# Nanobody replacements against a Sneathia HTH cro/C1-type domain-containing protein

Target sequence: MKYKYQNLKDTIKEKGYMLEYIARELGISPITLNSKIKGTCPFKLPEMYKIIDTLDLKKEDILNIFFEIKSH

Starting nanobody: QVQLQESGGGLVQPGGSLRLSCAASGSTSGIQQMGWYRQDPGKGRELVALILSSGKTRYAGSVKGRFTISRDNAKNTVYLEMSSLKPEDTAVYYCNAGRWREDDDELSFWGQGTQVTVSS

Modelled complex:
Amino acid sequence: MKYKYQNLKDTIKEKGYMLEYIARELGISPITLNSKIKGTCPFKLPEMYKIIDTLDLKKEDILNIFFEIKSH
Amino acid sequence: QVQLQESGGGLVQPGGSLRLSCAASGSTSGIQQMGWYRQDPGKGRELVALILSSGKTRYAGSVKGRFTISRDNAKNTVYLEMSSLKPEDTAVYYCNAGRWREDDDELSFWGQGTQVTVSS
């Protein structure tokens, strides 16, 4: 099954983090984080900033993950 | 199945040092995240430090500069060097390890814990 934010989930896995840790950083449960990744619950802007900082995302990663804009 | 075995806990005076070790055994292939959490009685577990297979580390603010996490990927063993210990570091310390399954689910494993007591 492909989630709305599958690119985010893939990036978390590639960098070696567990969702439980990311959820702790956001102050939410893993169940809630999964709902946000699936697209059934929206990300809040502060949560997006925390994800960007935690994963050390670059501009191109941010666009691809949250806005589905591919970089060249 | 992954089993985690902690060691190195004990009683130490304030300002002292301890080294915790945690060895993973069993089906250890693919473990990516390892770390240490601690728990006061009646409270939830809080992150102390984690380390990824890449060597990337994260620390709780309260231990930054005093604790160092390290990892031997070949042995699937994680270490926590604790220095400048304070009474507020007293807790049960739990080793944690995590990996991803093929079906995109994560697996998490916990040790039974080791007591660290900092008291004069």

Both chains are numbered sequentially, without an antibody numbering scheme. The site centered on the target's Gly16–Tyr17–Met18 loop and the helices on either side. The nanobody's CDR1 and CDR2 met the loop, its framework lay against target Tyr21 and Arg24, and CDR3 reached target Lys9, Lys13 and Leu19.

All structures and changes in binding came from computation, not experiment. Each mutant was made from, and compared with, the best design so far, called the template.

## CDR2 and the start of CDR3

The first mutant combined L50Q, G98L and W100S. Leu50 had contacted target Tyr21, Gly98 had grazed Met18, and Trp100 had covered Lys9, Lys13, Met18 and Leu19. It was predicted to bind far worse, with no reliable placement. Lost nonpolar surface or crowding at position 98 could have been responsible.

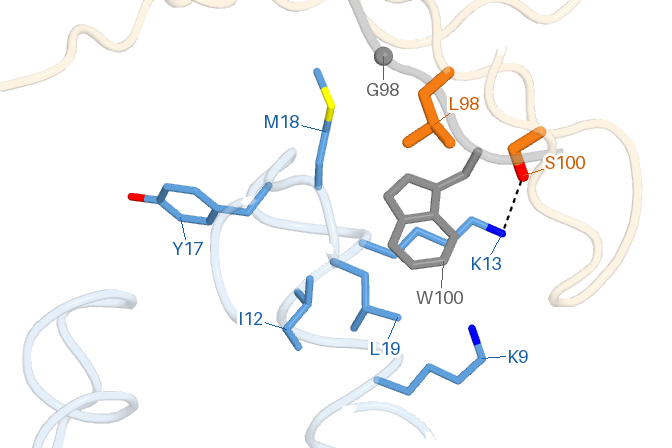
W100S and G98L near target Lys13, Met18 and Leu19, with old side chains gray, new ones orange and target residues blue. Each close-up shows one of several predicted models, with close polar atoms joined by dashes; the description keeps to bonds found in a majority of the models.

G98Y and W100I changed the same glycine and tryptophan, the latter also hydrogen-bonded to the target's Tyr17 backbone. The pair was predicted to be very harmful, leaving the binding mode uncertain. Both mutants had placed bulk at position 98, where room may be limited.

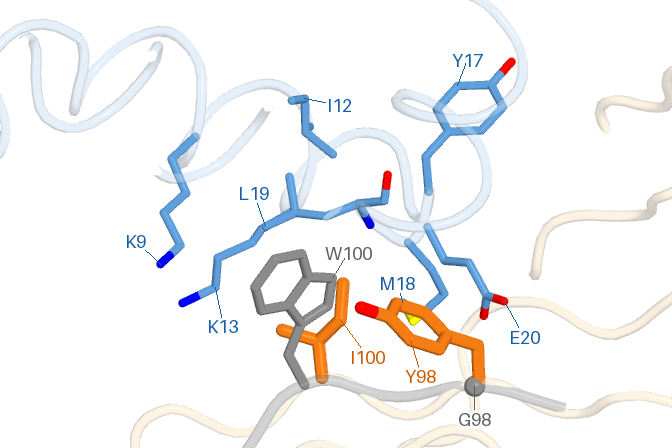
W100I and G98Y overlaid on the template's pose, near target Lys13 and Met18.

L52I and R99Y replaced a leucine resting on target Gly16 and Tyr17 and an arginine at the edge of Met18. Predicted binding was worse. Both new residues kept the old contacts, which left the decline unexplained.

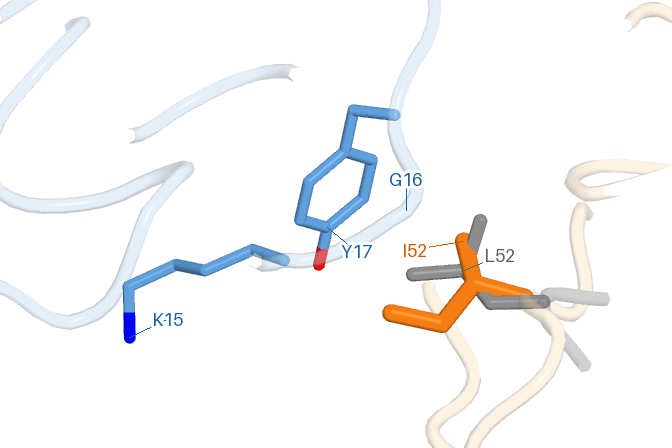
L52I beside target Gly16 and Tyr17.

L50I and G98A altered the residues facing target Tyr21 and Met18, respectively. This mutant was predicted to bind better and became the template. Ile50 reached target Tyr17 as well as Tyr21, and Ala98 settled against Met18. Either small gain in nonpolar contact may have helped.

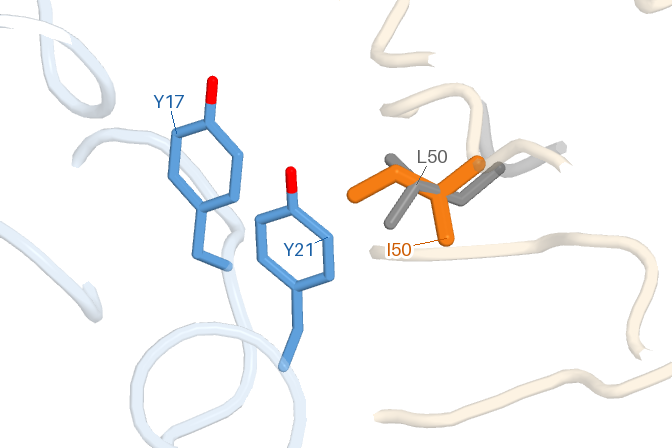
L50I with target Tyr17 and Tyr21.

## CDR3 and the Met18 loop

A98G, W100R and D104L removed the methyl group against target Met18, the tryptophan over Leu19, and an aspartate paired with Lys9 and Lys13. Together they were predicted to be helpful, and all were carried forward. Arg100 retained contact with target Lys13 and Leu19, while Leu104 nestled among Tyr3, Lys9, Leu19, Asn34, Ile37 and Lys38. Burying leucine there plausibly outweighed the exposed salt bridges, although it was not tested alone.

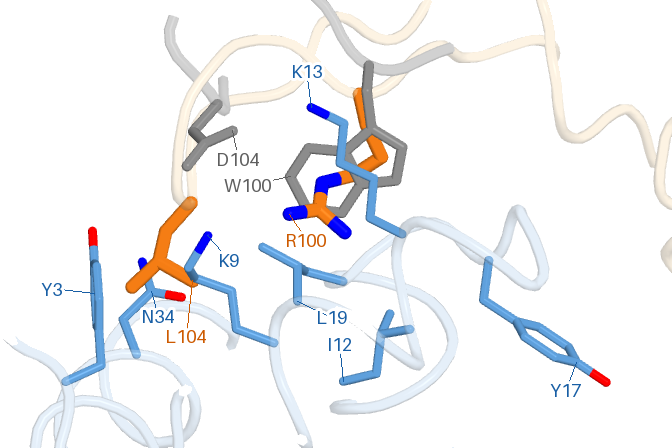
W100R and D104L near target Tyr3, Lys9, Lys13, Leu19 and Asn34.

Q33L was paired with L107Q. Gln33 had hydrogen-bonded to the backbone of target Met18, a residue Leu107 only brushed. The mutant was predicted to bind much worse. Leu33 touched target Met18 and Tyr21 but could not supply the hydrogen bond, a likely cost, and Gln107 made no lasting contact.

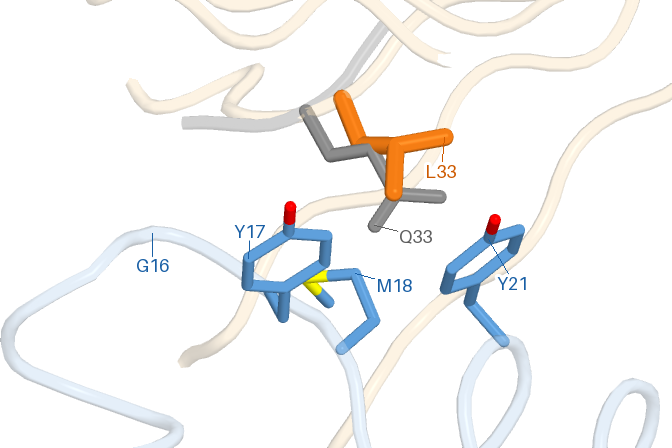
Q33L beside target Met18 and Tyr21.

In S53N, E106D and L107I, the main contact belonged to Glu106, which bonded to the backbone of target Leu19 and Glu20. Ser53 had no steady partner, and Leu107 skimmed target Met18. The combination was predicted to be harmful. Asp106 kept only the Leu19 hydrogen bond, but the other replacements could also have contributed.

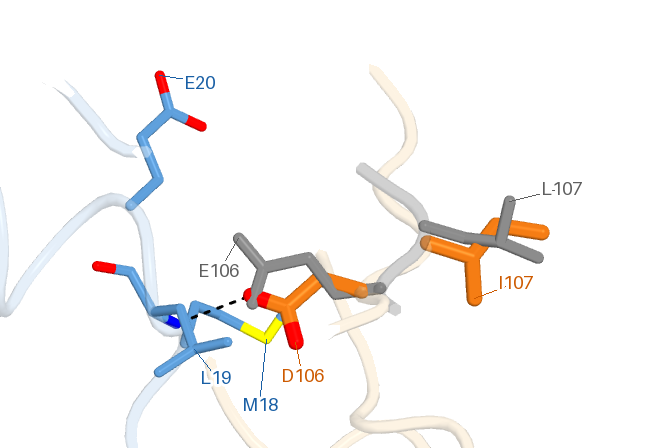
E106D and L107I near target Met18, Leu19 and Glu20.

Q33N, L52P and R58Y changed the glutamine at target Met18, the leucine at Gly16 and Tyr17, and an arginine forming salt bridges with Glu25 and Asp53. Predicted binding fell sharply, and no dependable complex emerged. Shortening the amide, constraining the backbone and removing the charge were all plausible causes.

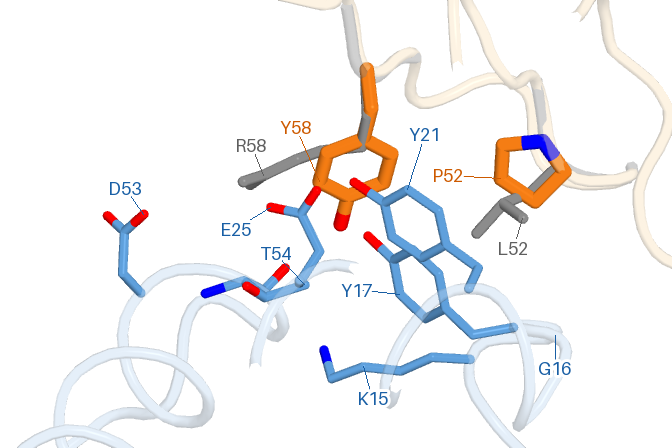
R58Y and L52P overlaid on the template's pose, near target Tyr17, Glu25 and Asp53.

Q33R and R100Q exchanged residue types between the target's Met18 backbone contact and its Lys13–Leu19 surface. This mutant was predicted to bind far worse and had no well-defined position. Arginine may have been too long to reproduce the Gln33 hydrogen bond.

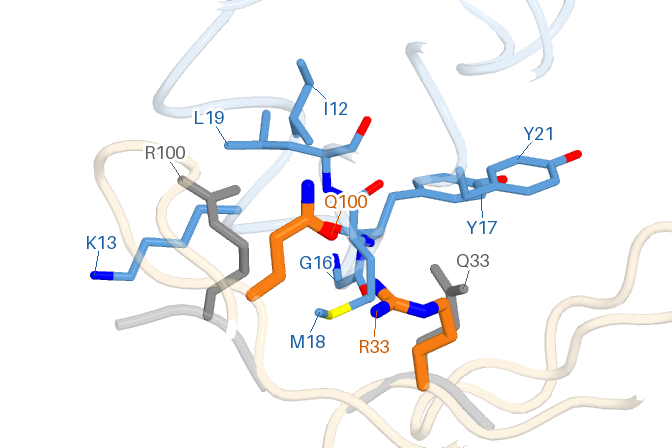
Q33R and R100Q overlaid on the template's pose, near target Lys13 and Met18.

I50T and E106R replaced the isoleucine against target Tyr17 and Tyr21 and the glutamate at the Leu19–Glu20 backbone. The prediction was strongly unfavorable, without a trustworthy pose. Threonine offers less nonpolar surface, and an arginine side chain cannot accept hydrogen bonds from backbone NH groups.

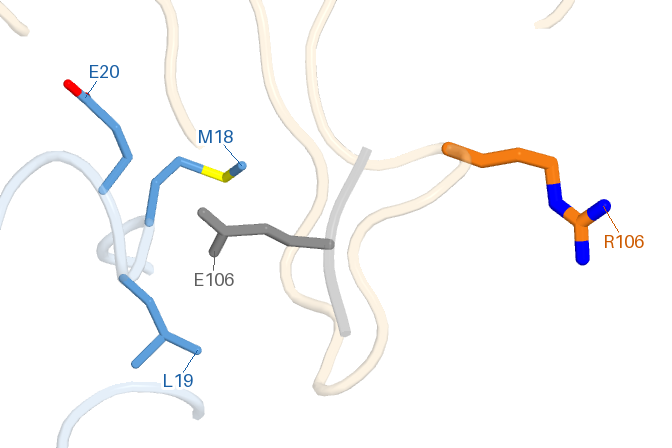
E106R overlaid on the template's pose, near target Leu19 and Glu20.

## CDR3 and the surface around Leu19

D103F and L104V changed an aspartate touching target Tyr3 and the leucine lodged between Tyr3, Leu19 and Ile37. They were predicted to be harmful. Phe103 took over much of that surface and added target Ile12 and Lys13, while Val104 reached only Leu19 and Asn34. The aromatic ring apparently did not compensate for the shorter side chain.

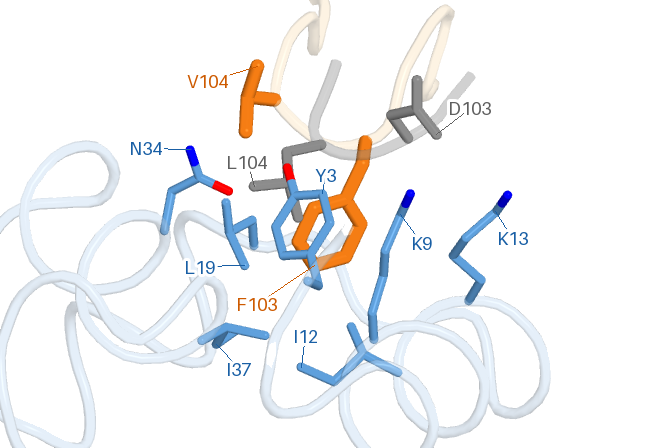
D103F and L104V among target Tyr3, Ile12, Leu19, Asn34 and Ile37.

G98M and L104A enlarged the residue beside target Met18 and trimmed the same leucine. Much weaker binding was predicted. Met98 contacted target Met18 and Glu20, but Ala104 lost steady contact and the binder's Gln33 lost its backbone bond. Crowding at 98 and a vacancy at 104 may both have disturbed the fit.

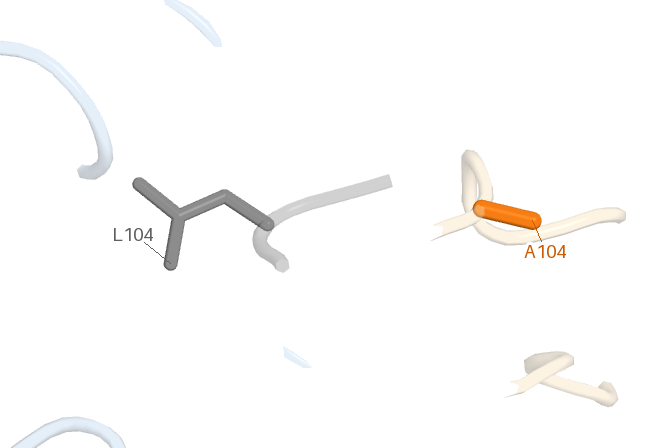
L104A with the old binder overlaid on the new pose and no target residue close enough to draw.

Q32V and E106M replaced a glutamine lying against target Gly16 and the backbone-binding glutamate. This pair was predicted to be very harmful. Val32 scarcely reached target Gly16, and Met106 touched Tyr17 and Met18 without hydrogen bonding. Nonpolar contact seemed a poor substitute for the carboxylate.

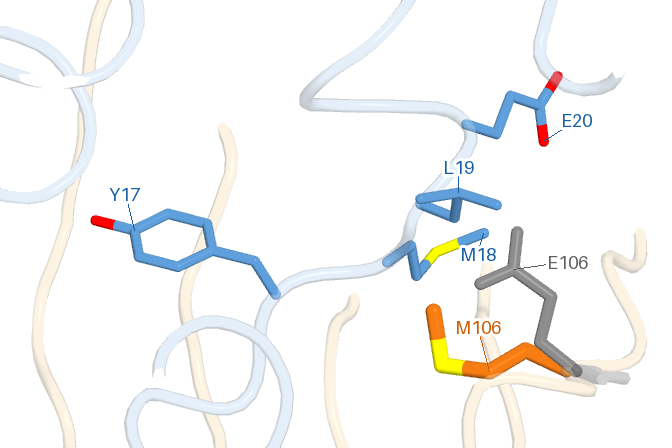
E106M near target Tyr17, Met18, Leu19 and Glu20.

R101G removed an arginine on the fringe of target Lys13, while E106D again shortened the acid at Leu19 and Glu20. The mutant was predicted to bind better and became the template. This time Asp106 kept both backbone bonds, and the binder's Arg100 gained one to target Lys9. Glycine may have eased the loop's geometry or reduced repulsion near the target's lysines.

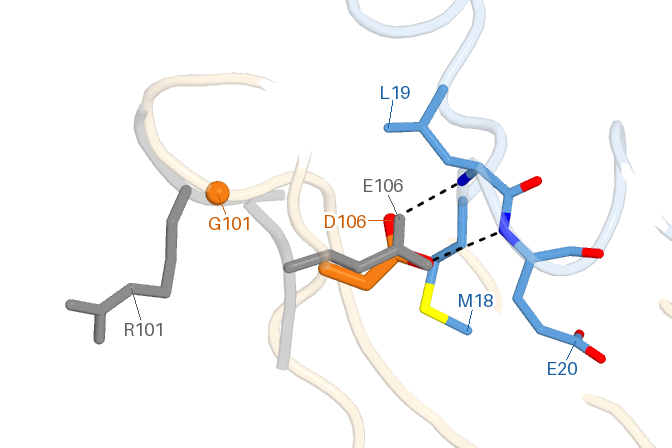
E106D and R101G with target Met18, Leu19 and Glu20.

## Position 100 and the interface rim

N96Y and R100K changed an asparagine just reaching target Met18 and the arginine spanning Lys9, Lys13, Met18 and Leu19. Binding was predicted to be far worse. Tyr96 met target Met18, while Lys100 left Lys9 and Leu19 and bonded to the Tyr17 backbone. Lost Leu19 coverage or the bulk of tyrosine could have been the cause.

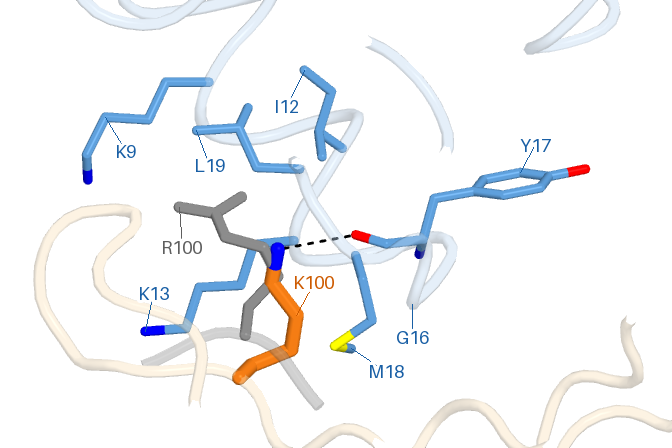
R100K near target Lys9, Lys13, Tyr17 and Leu19.

Q32R and L107R replaced residues at target Gly16 and the margin of Met18. They were predicted to be strongly harmful. Arg32 gained a bond to the target's Glu14 backbone and Arg107 stayed peripheral, but the binder's Arg58 lost its links to target Tyr21 and Glu25. Added positive charge may have been unfavorable on this lysine-rich target.

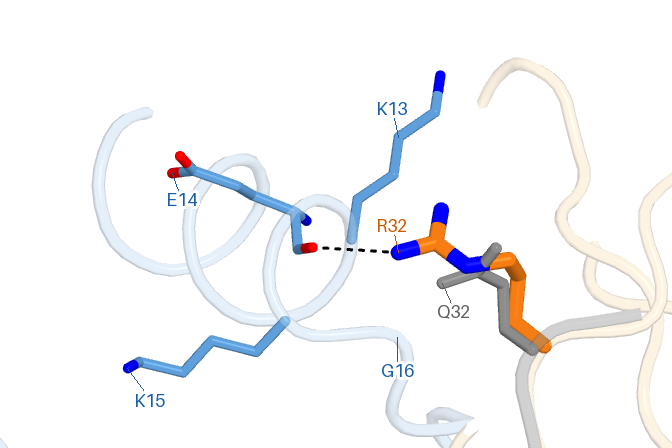
Q32R beside target Glu14 and Gly16.

L52F, N96T and D103E altered the leucine at target Gly16 and Tyr17, the asparagine near Met18, and an aspartate now bonded to Tyr3 and Lys9. The mutant was predicted to bind much worse and could not be placed reliably. Phenylalanine may have crowded the loop, or glutamate overshot its partners.

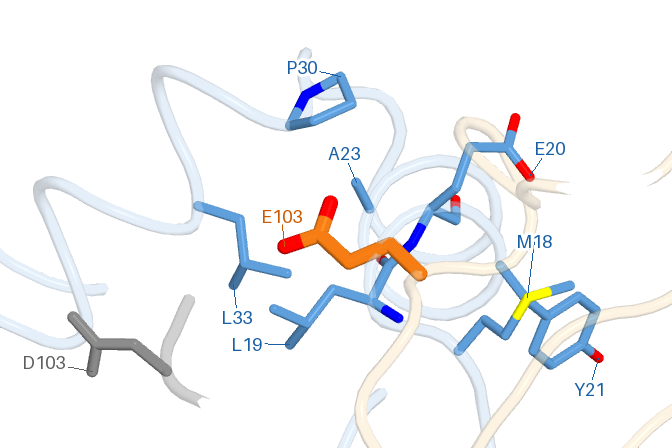
D103E overlaid on the template's pose, with target Met18, Leu19, Glu20 and Tyr21.

N96D, R100Q and L107F replaced the arginine over target Lys13 and Leu19 and both marginal neighbors of Met18. They were predicted to be harmless, with no clear gain, and were not retained. Gln100 preserved the Lys13 and Leu19 contacts and hydrogen-bonded to target Lys9, while Asp96 and Phe107 remained peripheral. This tolerance suggested that Q33R was the larger problem in the earlier R100Q mutant.

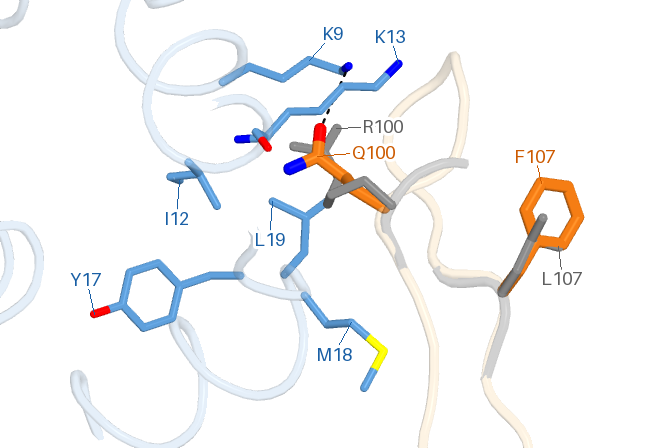
R100Q and L107F near target Lys9, Lys13, Met18 and Leu19.

R100F and G101D changed that arginine again, along with the glycine bordering target Lys13. Predicted binding was essentially unchanged, so the template stood. Phe100 lay against target Lys9, Ile12, Lys13 and Leu19, and Asp101 stayed at the edge. Position 100 appeared to depend more on surface coverage than on charge.

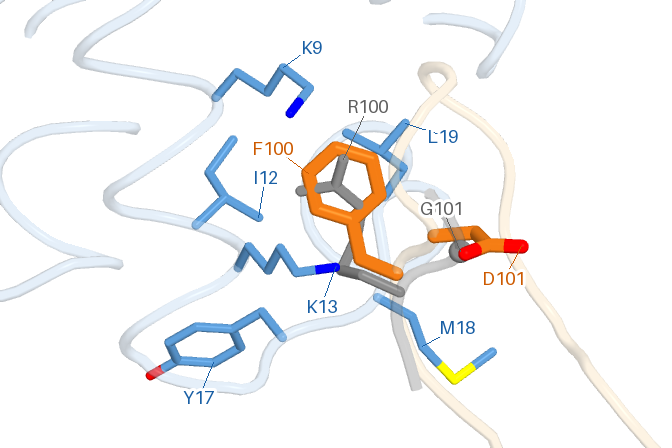
R100F and G101D near target Lys9, Ile12, Lys13 and Leu19.

## The interface as a whole

The best design carried L50I, W100R, R101G, D104L and E106D. It was predicted to bind far better than the starting nanobody, with a confidently modelled interface.

Final nanobody: QVQLQESGGGLVQPGGSLRLSCAASGSTSGIQQMGWYRQDPGKGRELVAIILSSGKTRYAGSVKGRFTISRDNAKNTVYLEMSSLKPEDTAVYYCNAGRRGEDLDDLSFWGQGTQVTVSS

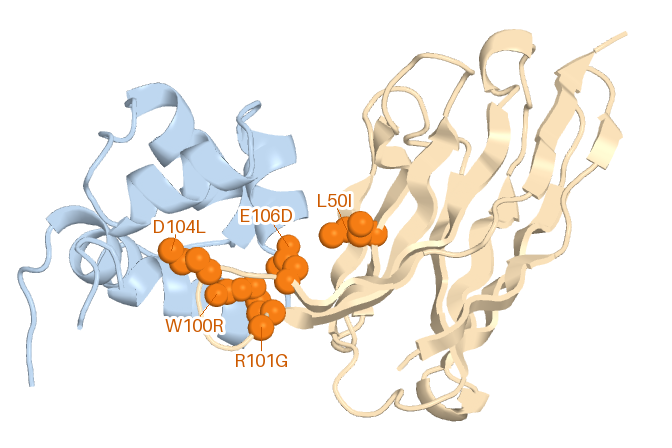
The final complex, with the target pale blue, the binder pale orange and side chains differing from the start as orange spheres.

Because replacements were tested in groups, individual preferences remain inferences. The predictions favored polar anchors on the target's Met18–Glu20 backbone, supplied by Gln33 and an acid at binder position 106. They also favored leucine at 104 among target Tyr3, Leu19 and Ile37, and a side chain at 100 covering Lys13 and Leu19, whether arginine, glutamine or phenylalanine.

In CDR2, the favored residues were Ile50 and Leu52 against the target's tyrosines and Gly16, with Arg58 facing its acidic Glu25 and Asp53. Gln32 at target Gly16 and Asp103 at Tyr3 and Lys9 completed the rim. The predictions argued against bulk at binder position 98, polar residues at 50, smaller side chains at 104, added arginines at 32 and 107, and loss of either backbone anchor.